# Designing a nanobody against defensin-like protein 233

The target is putative defensin-like protein 233 from Arabidopsis thaliana.

Target sequence: GAPPQDCWNLVTFPAKCGIHGKKKCFKEMESKYQQRFLQCTCKNLKPEPKSPKDEHDCTCQRANPYECNS

Starting nanobody: EVQLVESGGGLVKPGGSLRLSCAASGFTFSRTSMAWFRQAPGKEREFVSAIATSGLTLYADSVKGRFTISRDNAKNSLYLQMNSLRAEDTAVYYCAAYDKGKEGVLGPEGYAYWGQGTLVTVSS

In silico complex, binder last:
Amino acid sequence: GAPPQDCWNLVTFPAKCGIHGKKKCFKEMESKYQQRFLQCTCKNLKPEPKSPKDEHDCTCQRANPYECNS
Amino acid sequence: EVQLVESGGGLVKPGGSLRLSCAASGFTFSRTSMAWFRQAPGKEREFVSAIATSGLTLYADSVKGRFTISRDNAKNSLYLQMNSLRAEDTAVYYCAAYDKGKEGVLGPEGYAYWGQGTLVTVSS
Repeated sequence: GAPPQDCWNLVTFPAKCGIHGKKKCFKEMESKYQQRFLQCTCKNLKPEPKSPKDEHDCTCQRANPYECNS
Repeated sequence: EVQLVESGGGLVKPGGSLRLSCAASGFTFSRTSMAWFRQAPGKEREFVSAIATSGLTLYADSVKGRFTISRDNAKNSLYLQMNSLRAEDTAVYYCAAYDKGKEGVLGPEGYAYWGQGTLVTVSS
């Protein structure tokens, strides 16, 4: 089997993180992947001049390491 | 044009240290997750470490506790501090930039841009 590894998914969503960005990321990511995550962080992205809308990244560690491969 | 240029490789004795650098240009570095991969002769390219835009870090088990990934968004640079080096760390080390449209971060197929590599040789 594959060696044990921490793994994570990174997905960009619209809007800013807000005051509860971690919880927002858990909700968004669990809805997208239909699975539980161990931890999440939220980071607001700097708006690009050509695309000036707010965005945030959710970076979340998967609970199941056997689903880390692409 | 996207460019990733690695540096800092060299010859070092077991137990020694090296610091690799990767200078990035041609894309918005601060919006891009980055990784180091390595490839030993005759082997597949393998994951070493990644750092997300959020600062979250991942490490292969074989390097955990010995290697530290970091980034400096002001300098568009990615780093790998390698301590307690072993012969099995000998490889060409590659800087890679994550492809935003992908979902896996451990395989090389998740990365859109690659540097030319820098050789690290650990030998007694």

The target site spans strand residues such as Trp8, Leu10 and Thr59, helical Tyr33, and loops carrying Asp6 and Glu48. Numbering is sequential along each chain, without antibody conventions.

All structures and mutation effects here are computed, not measured. Each trial is compared with the reference, the best design so far.

## Trial 1: L58M/V105I/L106K

These mutations alter CDR2 and CDR3 of the starting nanobody, which has no reliable placement on the target. Gain, loss or no change?

Prediction: No change. Placement stays uncertain, leaving no contacts to interpret, and the start remains the reference.

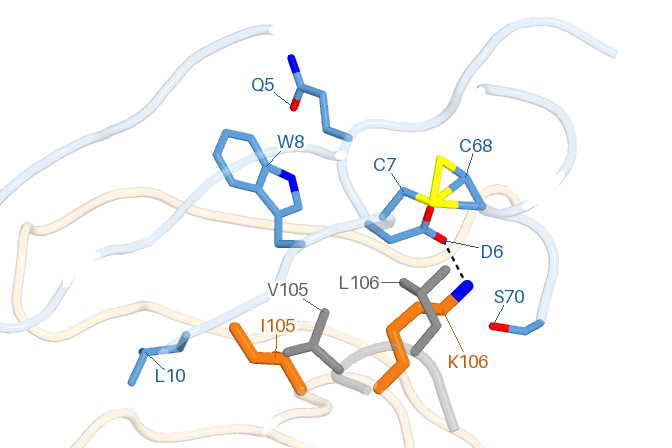
L106K and V105I near target Asp6, Trp8 and Leu10, with old side chains gray, new ones orange and target residues blue. Each close-up shows one of several predicted models, with close polar atoms joined by dashes; a bond that most other predictions lack is treated as absent in the text.

## Trial 2: T28H/A52S/K100Y

Each CDR changes at a position with no established contacts. Would dropping this variant mean missing a better binder?

Prediction: No, drop it; expected binding declines. Neither design docks convincingly, so contacts cannot explain why.

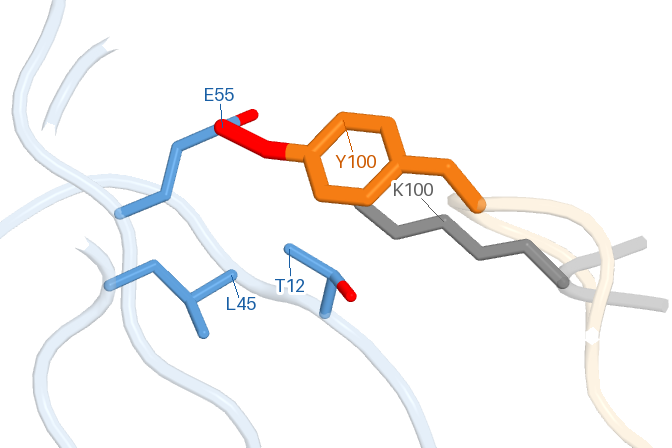
K100Y near target Thr12, Leu45 and Glu55.

## Trial 3: S33A/A52V/E103D

In the still unplaced nanobody, Ser33 loses its hydroxyl, Ala52 grows and Glu103 shortens. Upgrade or downgrade?

Prediction: A large upgrade, and the new reference. Ala33 grazes target Leu10, and Val52 rests against target Thr59. Asp103 hydrogen-bonds to target Tyr33 and, through its backbone, to target Asn9 and Leu10. The shorter acid may seat CDR3 while valine fills a gap, but their contributions cannot be separated.

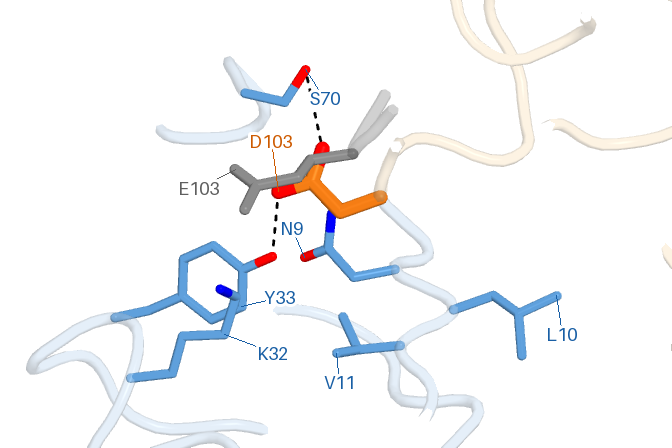
E103D near target Asn9, Leu10 and Tyr33.

## Trial 4: A33M/L58V

Ala33 brushes target Leu10, and Leu58 lies against target Trp8. Is this variant the better binder?

Prediction: No, predicted far worse. The nanobody loses its defined placement. Methionine may crowd the interface, or the shorter valine may fail to reach the tryptophan.

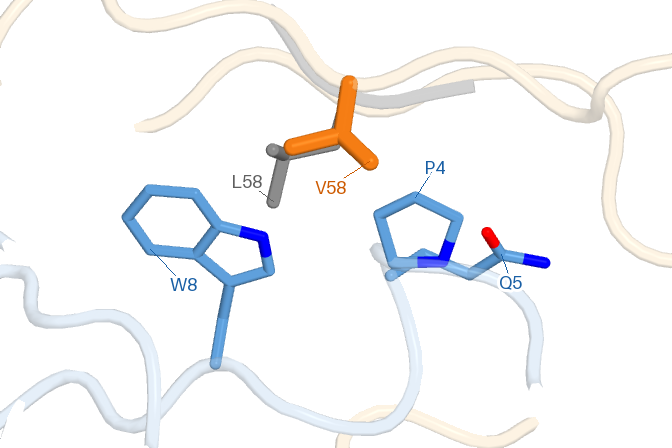
L58V near target Pro4, Gln5 and Trp8.

## Trial 5: T28A/Y98F

Thr28 hydrogen-bonds to target Glu48, while Tyr98 contacts target Leu10 and hydrogen-bonds to its backbone. Can removing both hydroxyls be regarded as beneficial?

Prediction: No, it is inconsequential, and the reference stands. Ala28 only skims the glutamate, while Phe98 keeps the leucine contact. The lost hydrogen bonds appear dispensable, perhaps because water serves equally well.

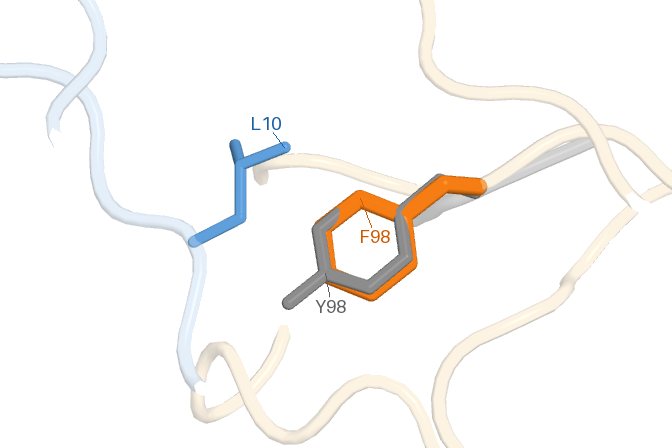
Y98F beside target Leu10.

## Trial 6: T53H/V105K/L106K

Thr53 touches target Leu45 and hydrogen-bonds to target Asp57. Val105 pairs backbones with target Trp8 and covers target residues Trp8 to Leu10, while Leu106 meets target Asp6. Gain, loss or no change?

Prediction: A large loss, with no dependable docking. Burying lysine charges against a largely nonpolar patch is probably costly, and histidine may not fit threonine's space.

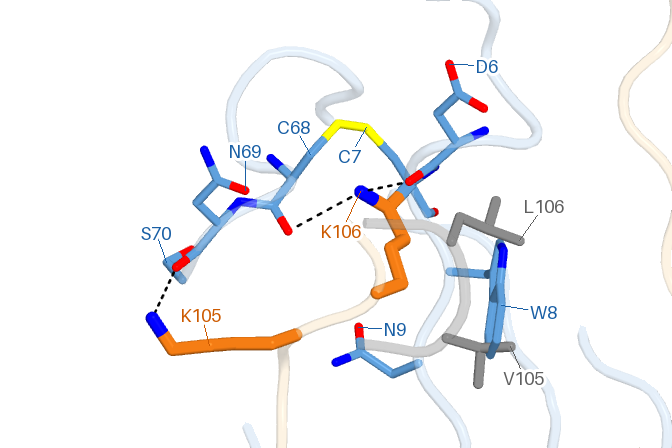
L106K and V105K near target Asp6, Trp8 and Asn9, with the old binder overlaid on the new pose.

## Trial 7: T53R/L56F/D103W

Thr53 meets target Leu45 and Asp57, Leu56 spans target Trp8 and Thr59, and Asp103 bonds to target Asn9, Leu10 and Tyr33. Would skipping this variant mean missing a better binder?

Prediction: No, modelled binding declines sharply. Placement becomes uncertain. All three replacements are bulkier, so crowding is plausible, as is the loss of aspartate's polar contact.

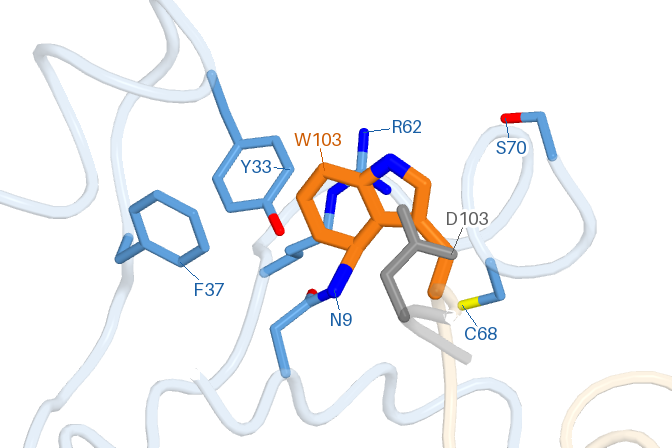
D103W near target Asn9, Tyr33 and Phe37, with the old binder overlaid on the new pose.

## Trial 8: G104R/V105L/G107R

Gly104 grazes target Trp8 and Asn9, Val105 lies along that strand, and Gly107 has no regular partner. Upgrade or downgrade?

Prediction: A slight upgrade, carried forward as the reference. Arg104 hydrogen-bonds to target Asn69 and the backbone of target Cys68. Leu105 retains backbone pairing with target Trp8, which Leu106 now also touches, while Arg107 makes no lasting contact here. Added polar reach with preserved nonpolar packing may explain the gain.

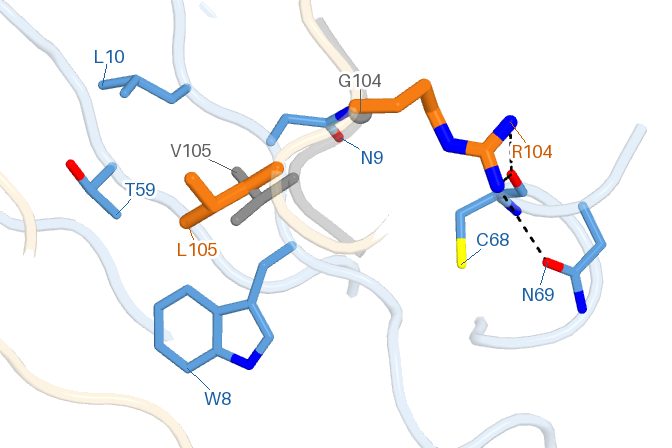
V105L and G104R near target Trp8, Leu10, Cys68 and Asn69.

## Trial 9: Y98F/L106F/G110S

Tyr98 contacts target Leu10, Leu106 contacts target Trp8, and Gly110 lacks a stable partner. Is this variant the better binder?

Prediction: No, predicted comparable, so the reference stays. Phe106 spreads across target Gln5, Asp6 and Trp8, while binder Lys100 switches its salt bridge from target Glu55 to Asp57. Binder Asp103 stops packing against target Tyr33, so gains and losses may cancel.

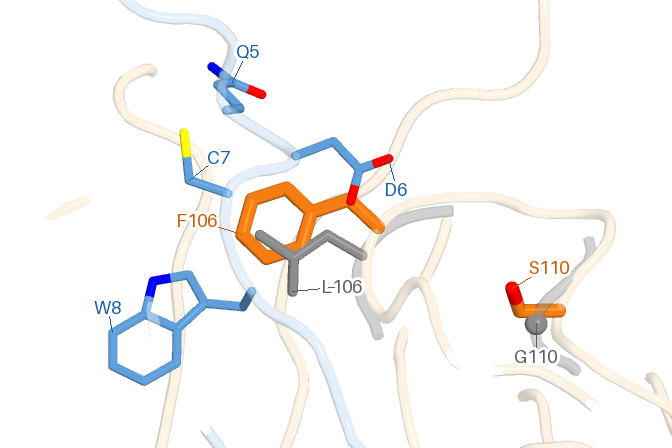
L106F and G110S with target Gln5, Asp6 and Trp8.

## Trial 10: A33K/L58M/Y98V

Ala33 and Tyr98 adjoin target Leu10, and Leu58 meets target Trp8. Can these mutations be considered beneficial?

Prediction: No, they are strongly detrimental. Lys33 reaches the leucine and Met58 keeps the tryptophan, but Val98 loses contact. Binder Asp103 also loses its hydrogen bonds to target Leu10 and Tyr33. Removing the ring or inserting a long, charged lysine may displace CDR3.

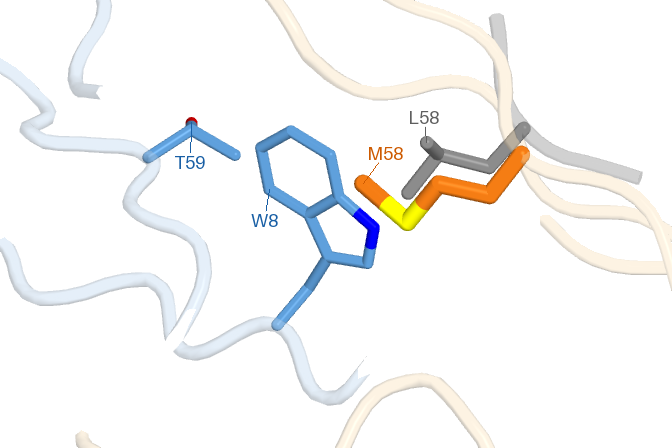
L58M near target Trp8 and Thr59.

## Trial 11: S54L/K102D/R104S

Ser54 sits against target Lys43, Lys102 brushes target Leu10, and Arg104 bonds to target Cys68 and Asn69. Gain, loss or no change?

Prediction: A large loss. Leu54 has no consistent contact, and Asp102 and Ser104 only graze the target. Binder Val52 leaves target Thr59, and Thr53 leaves target Leu45 and Asp57. Both a shifted CDR2 and the missing arginine bonds could contribute.

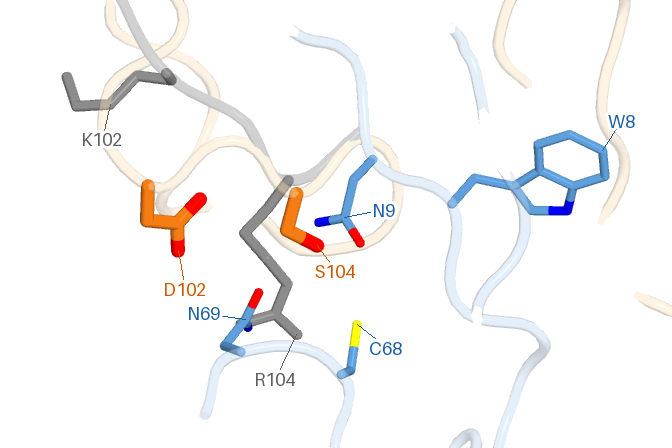
R104S and K102D near target Trp8, Asn9, Cys68 and Asn69.

## Trial 12: T32S/Y98F/L106F

Thr32 has no stable target contact, Tyr98 meets target Leu10, and Leu106 meets target Trp8. Would discarding this variant mean missing a better binder?

Prediction: No, expected binding is about the same, and the reference holds. Phe98 retains the leucine, and Phe106 again covers target Gln5, Asp6 and Trp8. Binder Lys100 loses its salt bridge to target Glu55, possibly offsetting the broader packing.

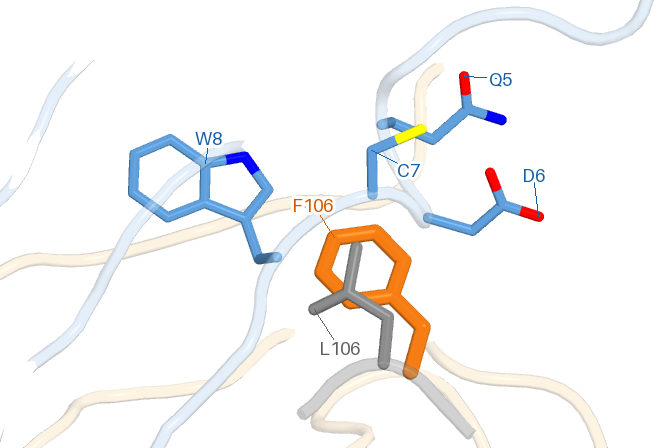
L106F near target Gln5, Asp6 and Trp8.

## Trial 13: Y98F/G101R

Tyr98 touches target Leu10 and bonds to its backbone, while Gly101 has no regular partner. Upgrade or downgrade?

Prediction: A slight upgrade, and the new reference. Phe98 keeps the packing without the hydrogen bond, and Arg101 forms no persistent contact. These contacts do not explain the gain, and neither mutation is tested alone.

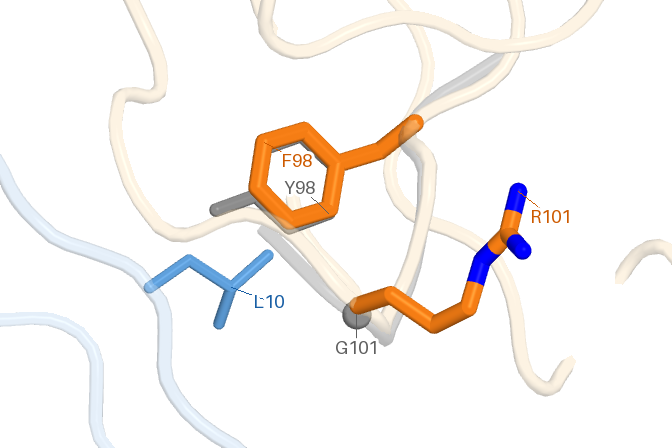
Y98F and G101R with target Leu10.

## Trial 14: R31E/S54L

Arg31 forms salt bridges with target Glu48 and Glu55, touches target Leu45 and bonds to the backbone of target Lys46. Ser54 meets target Lys43. Is this variant the better binder?

Prediction: No, predicted far worse. Glu31 keeps the backbone bond but loses the salt bridges, and probably repels those acids. Leu54 may share the blame, since binder Val52 and Thr53 shift as in trial 11, which also includes S54L.

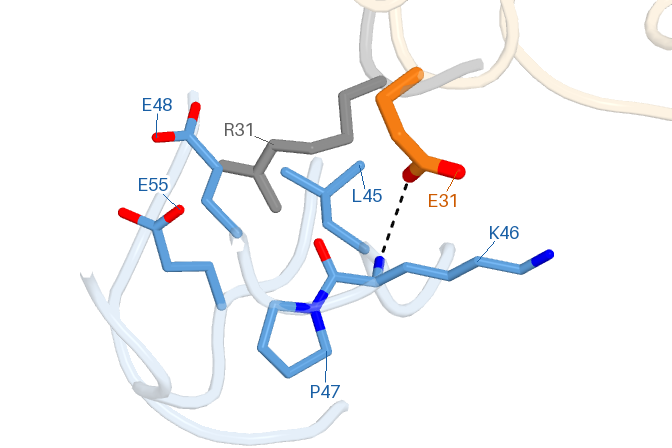
R31E near target Lys46, Glu48 and Glu55.

## Trial 15: S54E/L105W/R107H

Ser54 meets target Lys43, and Leu105 fits against target Trp8 and Leu10. In this reference, Arg107 forms a salt bridge with target Asp6. Can replacing them be regarded as beneficial?

Prediction: No, it is strongly detrimental. No trustworthy placement remains. Tryptophan or glutamate may be too large, and mostly neutral histidine is a poor salt-bridge partner.

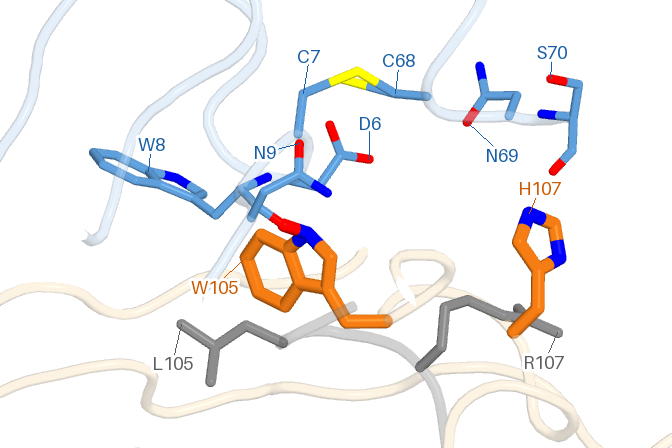
L105W and R107H near target Asp6, Trp8 and Asn9.

## Trial 16: V52L/L58V/K102I

Val52 rests on target Thr59, Leu58 meets target Trp8, and Lys102 skims target Leu10. Gain, loss or no change?

Prediction: A large loss, leaving the docking unresolved. Trial 4 shares both L58V and this outcome, suggesting that position 58 needs reach, though other mutations accompany it each time.

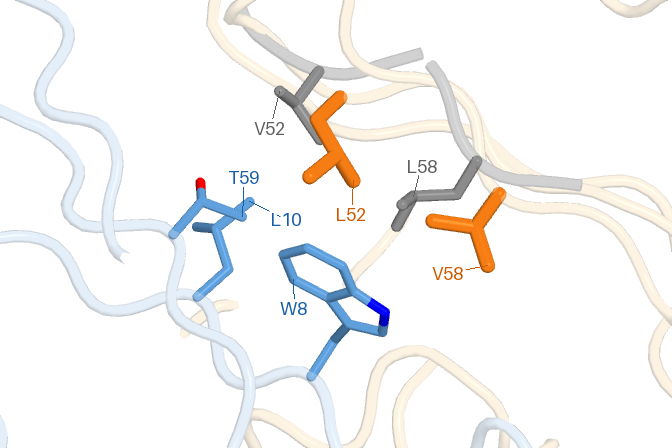
V52L and L58V near target Trp8, Leu10 and Thr59.

## The overall best design

The trial 13 design, S33A/A52V/Y98F/G101R/E103D/G104R/V105L/G107R, is predicted to bind far better than the start, with a confidently modelled interface.

Final sequence: EVQLVESGGGLVKPGGSLRLSCAASGFTFSRTAMAWFRQAPGKEREFVSAIVTSGLTLYADSVKGRFTISRDNAKNSLYLQMNSLRAEDTAVYYCAAFDKRKDRLLRPEGYAYWGQGTLVTVSS

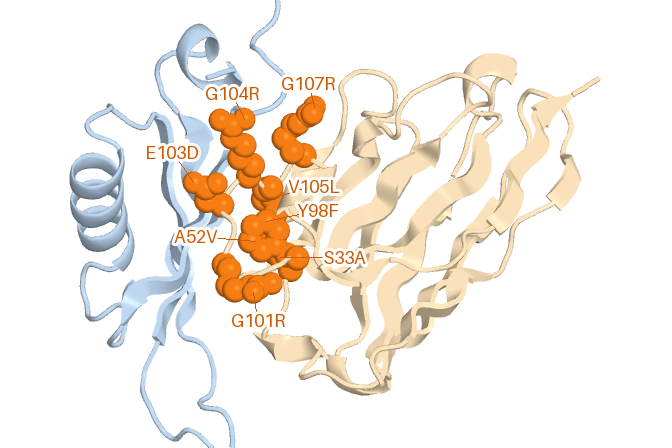
The final complex, with the target pale blue, the binder pale orange and side chains that differ from the start as orange spheres.

## What this target wants

The predictions favor nonpolar cover for target Trp8 and Leu10, supplied by binder leucines 56, 58 and 105, leucine or phenylalanine at 106, and an aromatic ring at 98. Binder Asp103 and Leu105 pair their backbones with that strand, and Asp103 also hydrogen-bonds to target Tyr33.

They also favor compact binder residues at Ala33, Val52, Thr53 and Ser54, and positive charge facing the target's acids. In the final model, Arg31 pairs with target Glu48 and Glu55, while Arg104 and Arg107 both reach target Asp6.

The predictions argue against bulk at the compact positions or 103, valine at 58 or 98, lysines at 105 and 106, tryptophan at 105, and an acid at 31. Because these mutations all come in combinations, each warning remains an inference.